Designing a minibinder against a Clostridiaceae NUDIX hydrolase

The target is a NUDIX family hydrolase from Clostridiaceae: MIRKSFGNKTEGINYIDRIGAYAIIFSKENKVAVAKTSTGYFLLGGGVESGETDEECIKRECLEEVGISVEVKDFICNGDLYRWSDTLKYYMHSIGNFYLAELVGKVSEPIEEDHELVWLEFEEAYKKLLLEHQAWAIKQALILKNK

The starting binder is a helical minibinder of 94 residues: MEEELEELREQIEEYRESVKKYKASGLDHKNRRKARRGLKKQFRTIAEMLFDLEEQLDELAEDDNFDERDQNDKDEYDRLQKKFFKIFSEYAQF

Here is the predicted structure of the unmutated complex.
Amino acid sequence: MIRKSFGNKTEGINYIDRIGAYAIIFSKENKVAVAKTSTGYFLLGGGVESGETDEECIKRECLEEVGISVEVKDFICNGDLYRWSDTLKYYMHSIGNFYLAELVGKVSEPIEEDHELVWLEFEEAYKKLLLEHQAWAIKQALILKNK
Amino acid sequence: MEEELEELREQIEEYRESVKKYKASGLDHKNRRKARRGLKKQFRTIAEMLFDLEEQLDELAEDDNFDERDQNDKDEYDRLQKKFFKIFSEYAQF
């Protein structure tokens, strides 16, 4: 299993563990699907809710964020990041499980004014993804995809 | 500080009820996303209250006047903070 830790845990600070599941989706032109938001670019996915699997989380988040249906494929890697979250205004230990996924189709109308599905060239996605462990994960995904 | 701790307690209980409703709901994707935005807003409000109270308690702890009542307030704060993060980590990780 491929695993890597990012960021520096500061002694004496309480970090909230947040377990998330994320989809890495390539187009046929090797572009990467990302969500563009007011605070940055992120992979599609989010926090795993009580009672749901990683696959269920990814499917739910893709539908909620950008209105697409996906098929979840191979697990790629696990990455975690110690950071301050401007969105939540707290110190977070973001734990990500990253999966290859394939776009099945558009299922619903756009749902979020704050989330825009954008397809980026790999190098651009790598540079623009806000969270270091997510950027690392798409690199791992590219390696796996080309095996 | 007692009034602020009471307000914090009430906000955490409202958050707990909001999370419970969210998890029990059969909402379609649009309404589910809207509810999640509400939960994020509640989280931020409580987190700001926690940071403000923690700062106040830290200042009091550096003061020669820190007494048993201040310690009781600190203990209640710690209990409420733990409860809040348990709700977030066990029920909703949005």

The site combines several kinds of surface. The target's strands supply hydrophobic and aromatic side chains, including I16, W84, Y90, Y91 and M92, along with D17, R18 and G47. Its loops add N14, T87, L88 and the acidic E49 and E112, and its helical part contributes R60, L63 and E64. Nothing here is measured by experiment: both the structures and the effects on binding are computational predictions.

Each design is made from the best design so far and compared with it. At the outset this is the starting binder, which has no reliably predicted position on the target.

1. S89R replaces a small hydroxyl side chain in the binder's helix 3 with a long, positively charged one. With the starting pose uncertain, S89 has no partner we can name. Modelling S89R suggests poorer binding to the target, and serine stays. The variant cannot be placed reliably either, so contacts do not explain the result.

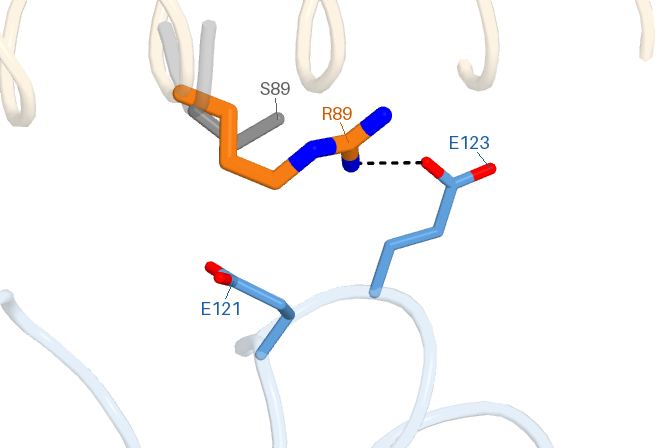
S89R near target E121 and E123, with the old binder laid onto the new pose, the old side chain in gray, the new one in orange and the target's residues in blue. In every panel, a dashed line is a polar contact in that particular model; the text follows the consensus of the predictions, so the two can differ.

2. K23R, in binder helix 1, keeps the positive charge but exchanges an amine for a broader guanidinium group. What K23 touches is unknown. With K23R, predicted affinity for the target decreases, and the mutation is dropped. The pose remains unresolved and offers no reason, but notice that conserving charge does not guarantee the same outcome.

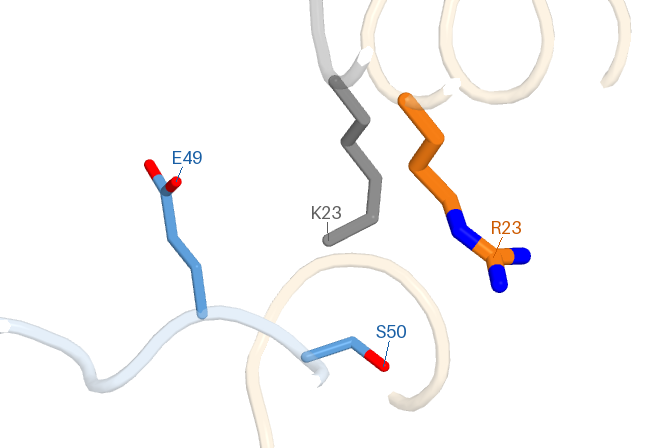
K23R, shown with target E49 and S50.

3. Q93W puts a large aromatic group in place of a polar amide in the binder's C-terminal loop, where no contacts can be assigned to Q93. The modelled interface after Q93W is plausibly about as stable as before, so the starting binder remains the best design so far. Tryptophan offers much more surface to bury, yet the binder still finds no definite position.

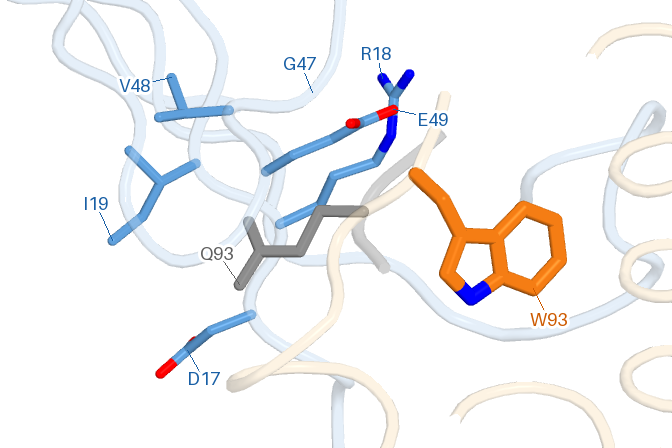
Q93W, shown with target D17, R18, I19, G47, V48 and E49.

4. R36Q removes a positive charge from binder helix 2 while keeping a polar side chain. The partners of R36 are undetermined at this stage. The R36Q variant, set against the best design so far, is predicted to be a weaker binder and is set aside. The charge may be useful, but without a trustworthy pose for either design this is only a guess.

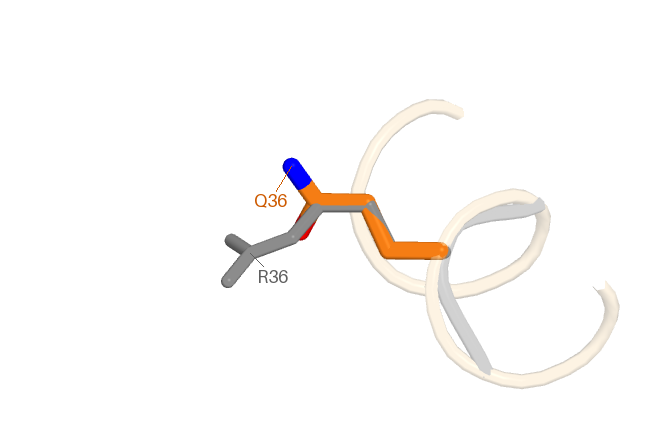
R36Q, with the old binder laid onto the new pose and no target residue close enough to draw.

5. R44I, also in helix 2, trades a flexible, charged side chain for a hydrophobic, β-branched one. We cannot say what R44 touches in the starting binder. Modelling R44I suggests poorer binding, so arginine is retained. The variant's placement is too uncertain to supply a cause. In general, isoleucine gives up arginine's side-chain hydrogen bonds and is somewhat less suited to a helix.

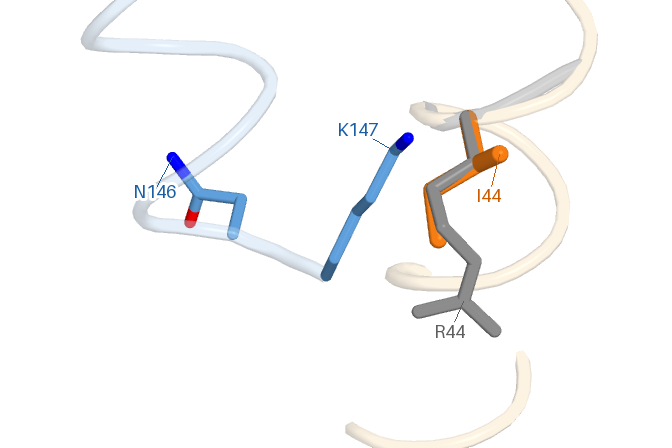
R44I near target N146 and K147, with the old binder laid onto the new pose.

6. R36K returns to binder position 36, whose contacts are still undefined, with a shorter side chain of the same charge. With lysine here, affinity for the target is expected to decrease, and R36 stays. No dependable pose emerges. Since both glutamine and lysine fall short, we may infer that arginine's reach or its guanidinium group matters, beyond charge alone.

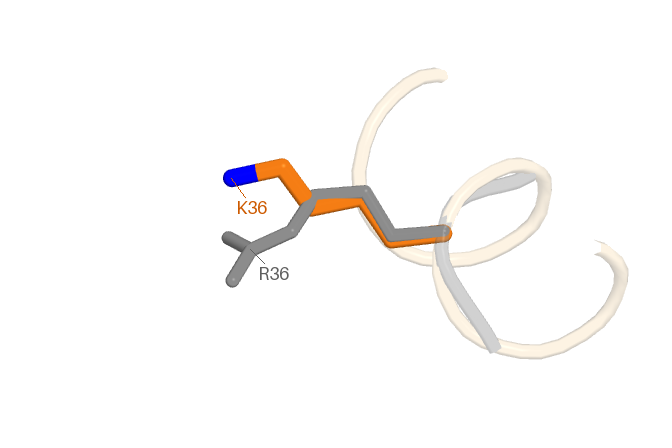
R36K, with the old binder laid onto the new pose and no target residue within drawing range.

7. F94N changes the binder's terminal residue from an aromatic to a small polar amide. F94 has no assignable contacts in the starting model. The predicted interface after F94N is plausibly less stable, and phenylalanine is kept. Loss of hydrophobic surface is a possible reason, although neither design docks clearly enough to show it.

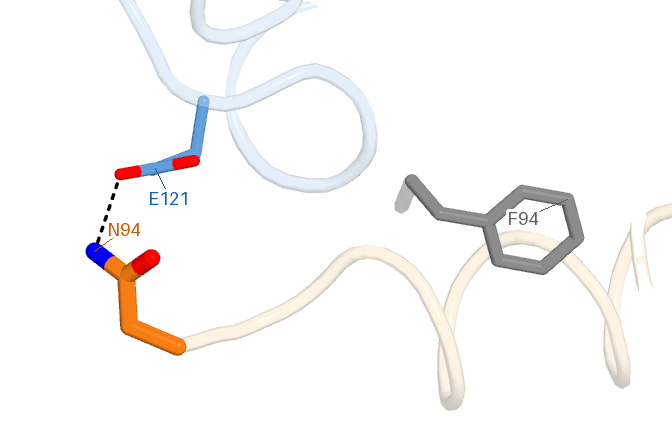
F94N near target E121, with the old binder laid onto the new pose.

8. E54K reverses a charge in binder helix 2, at a glutamate whose partners are likewise unknown. The E54K variant is predicted to be a stronger binder than the starting sequence and becomes the best design so far. The complex now has a pose from which contacts can be read, yet K54 makes no persistent contact with the target. Direct interactions therefore do not explain the gain. One possibility is that a less negative binder is better suited to a site with several acidic residues.

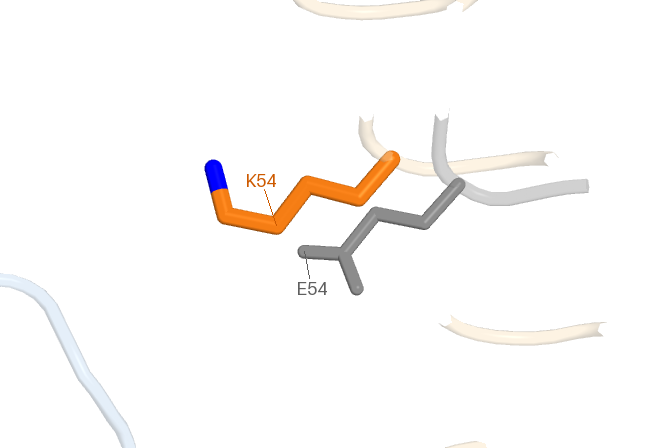
E54K, with no target residue near enough to be drawn.

9. F43H substitutes a smaller, more polar ring in helix 2, where F43 rests against target I16 and L88. Modelling F43H suggests poorer binding, so the E54K design stands. With histidine, the binder no longer has a well-defined position. Isoleucine and leucine side chains offer no hydrogen-bond partner to an imidazole, so this patch probably prefers the nonpolar ring.

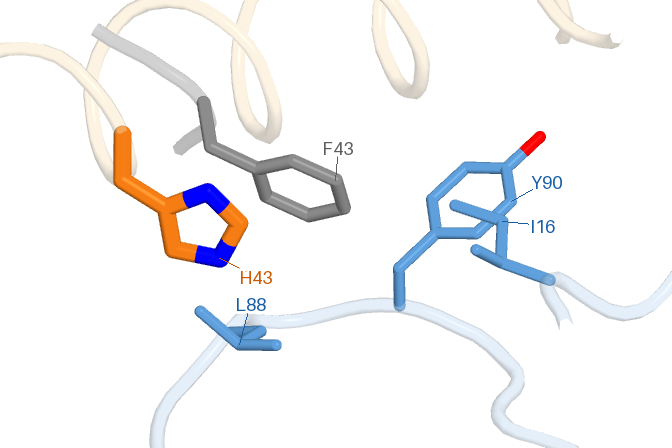
F43H with target I16, L88 and Y90, the variant laid onto the earlier design's pose.

10. F51L replaces an aromatic ring in helix 2 with a smaller aliphatic side chain. F51 lies against target W84 and Y91. With F51L, predicted affinity increases greatly, and E54K/F51L becomes the best design so far. L51 keeps both aromatic partners and also touches target Y90. The likely reason is shape: leucine remains hydrophobic but may fit among these rings more easily than a rigid phenyl group. A smaller residue can thus reach more of a site.

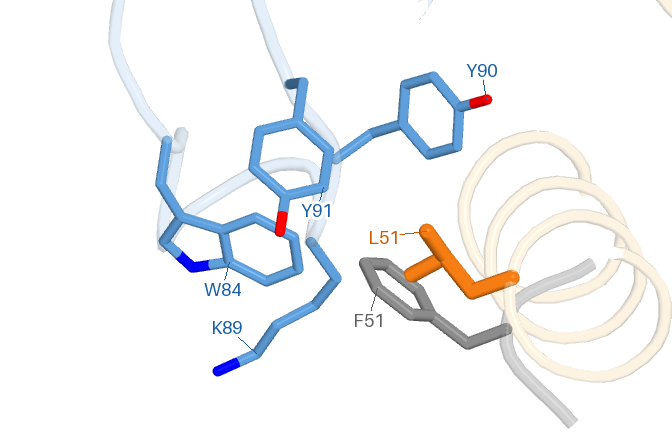
F51L, shown with target W84, K89, Y90 and Y91.

11. A47V adds two methyl groups one helical turn from binder L51, at a position where alanine sits against target Y90. The modelled interface after A47V is much less stable, and alanine stays. The variant loses its reliable placement on the target. A reasonable inference is that helix 2 approaches Y90 too closely to leave room for a branched side chain. Valine's lower helix propensity may add to the cost.

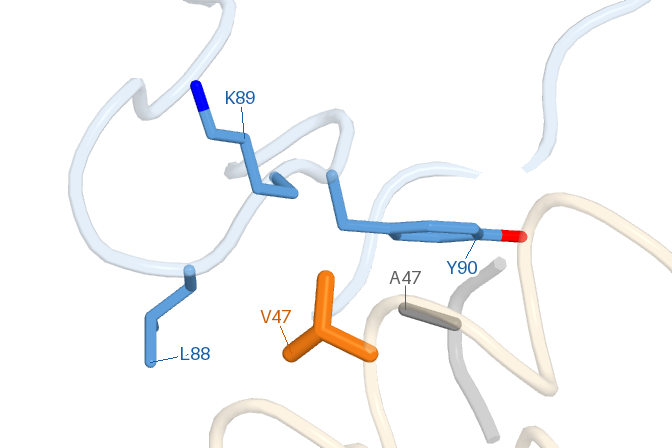
A47V with target L88, K89 and Y90, the variant laid onto the earlier design's pose.

12. R44Y introduces an aromatic ring in helix 2. In the current pose, R44 hydrogen-bonds to the backbone of target T87 and leans on L88. The R44Y variant, set against the best design so far, is predicted to be a far weaker binder and is discarded. Y44 finds no lasting partner, and binder F88 also loses its contact with target M92. Arginine probably suits this place because it combines a long stem for packing with a hydrogen-bonding tip. This would also fit the R44I result, although that came before any clear pose.

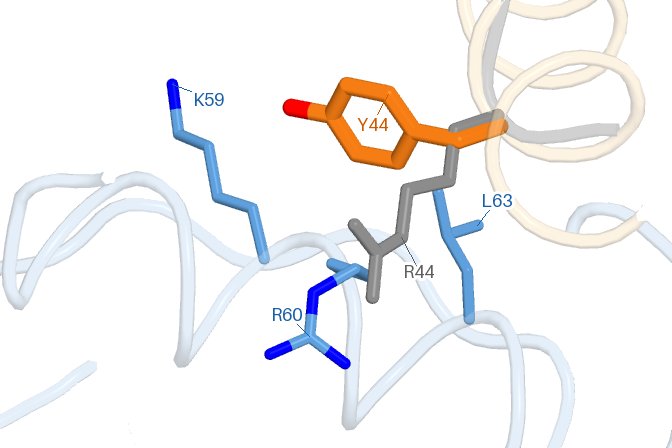
R44Y near target K59, R60 and L63, with the old binder laid onto the new pose.

13. F85H places an imidazole in binder helix 3, where F85 contacts target N14, Y15, I16 and Y90. Modelling F85H suggests better binding, and the mutation is carried forward. H85 gives up Y15, keeps the other partners and adds a hydrogen bond to Y90. Elsewhere, binder R33 gains a salt bridge to target E112, while binder R32 loses one to E64. The new hydrogen bond plausibly helps, though the shifted salt bridges may also count. Compare F43H: the same substitution has the opposite outcome where the original ring touches only nonpolar side chains.

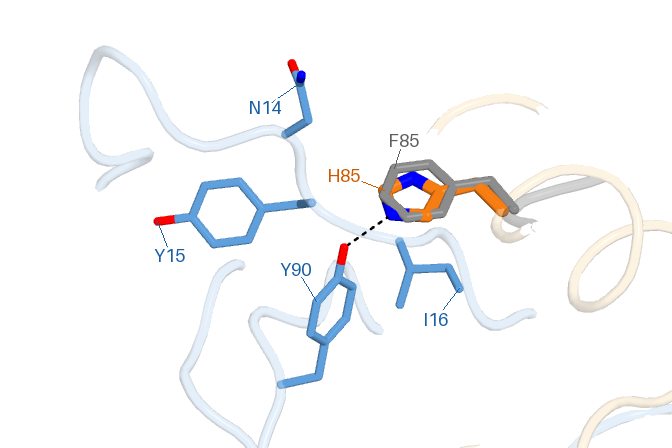
F85H, shown with target N14, Y15, I16 and Y90.

14. D52S removes a negative charge from helix 2, at a residue with no consistent target contact. With D52S, affinity is expected to stay about the same, and the mutation is not adopted. S52 does not engage the target either, while target E112 switches its salt bridge from binder R33 to R36. This cautions against explaining E54K by net charge alone, since removing an acid here brings no clear benefit.

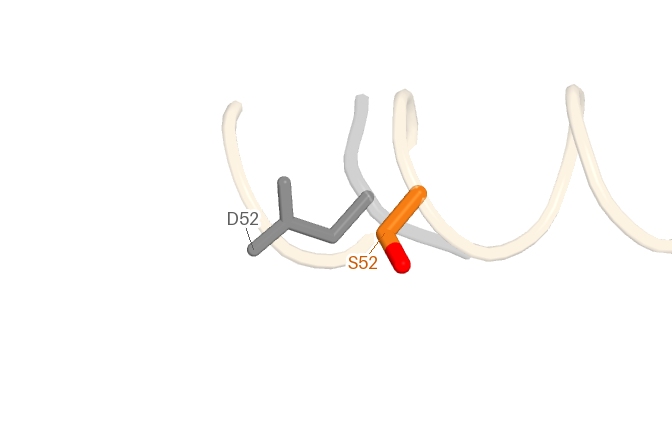
D52S, with no target residue close enough to draw.

15. N72Q lengthens an amide side chain in helix 3 by one methylene group. N72 has no regular partner on the target. The computed interface after N72Q is plausibly as stable as before, and the best design so far is unchanged. Q72 also lacks a steady partner, which probably explains the tolerance. A salt bridge between binder R32 and target E64 reappears without evident advantage.

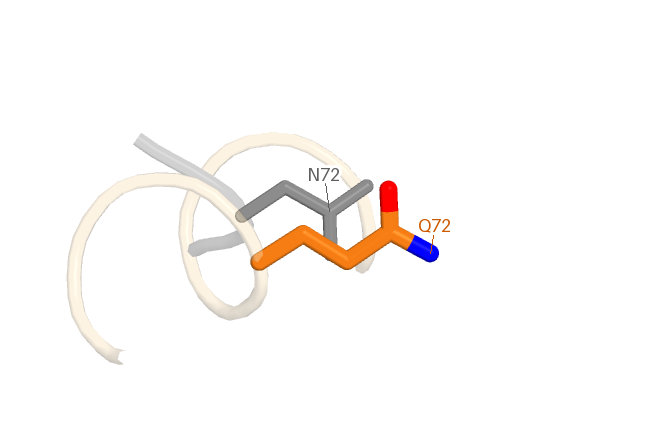
N72Q, with no target residue within drawing range.

The best design overall is F51L/E54K/F85H, which is predicted to bind far better than the start and has a confidently modelled interface. Its sequence is: MEEELEELREQIEEYRESVKKYKASGLDHKNRRKARRGLKKQFRTIAEMLLDLKEQLDELAEDDNFDERDQNDKDEYDRLQKKFHKIFSEYAQF

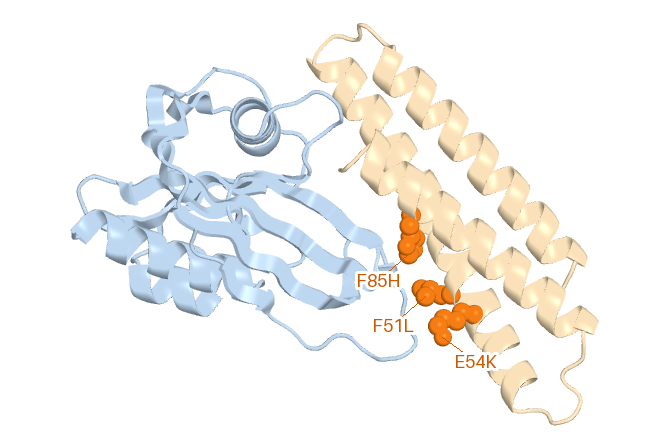
The whole final complex, with the target in pale blue, the binder in pale orange and the side chains that differ from the start as orange spheres.

What does this target want from a binder? The predictions favor, first, a closely fitted hydrophobic stripe along helix 2, centred on target Y90. Binder F43, A47, L50 and L51 all touch that tyrosine, with F43 also covering target I16 and L88, and L51 reaching W84 and Y91. Among the residues tried, the preferences are a nonpolar ring at 43, a very small side chain at 47 and leucine over phenylalanine at 51. From helix 3, F88 adds packing against target I16, R18 and M92.

Second, they favor hydrogen bonds around this core. Histidine at binder position 85 both packs against and bonds to target Y90, and arginine at 44 reaches the backbone of target T87. Lysine is preferred to glutamate at 54, and in the final model it bonds to the backbone of target G12. Binder Q81 bonds to target N14 and Y90, while S89 and Q93 meet the target backbone at D17 and I19, respectively. The terminal F94 bonds through its own backbone to target R18 and G47 and rests on L88.

Third, they favor arginines facing the acidic part of the site. Binder R32 pairs with target E49, R33 with E112, and R36 with E49 and E64, despite the nearby positive charge of target R60. Beside them, binder Y22 hydrogen-bonds to target E49, and H29 lies against L63 and E64. The salt bridges shift between similar designs, so no single pairing should be treated as essential. The roles of positions never mutated rest on the modelled structure alone.

The changes the predictions most strongly disfavor are valine's extra bulk at binder position 47 and tyrosine in place of R44. They also argue against a polar ring at 43 and, on evidence from designs without a clear pose, against K23R, R36Q, R36K, R44I, S89R and F94N.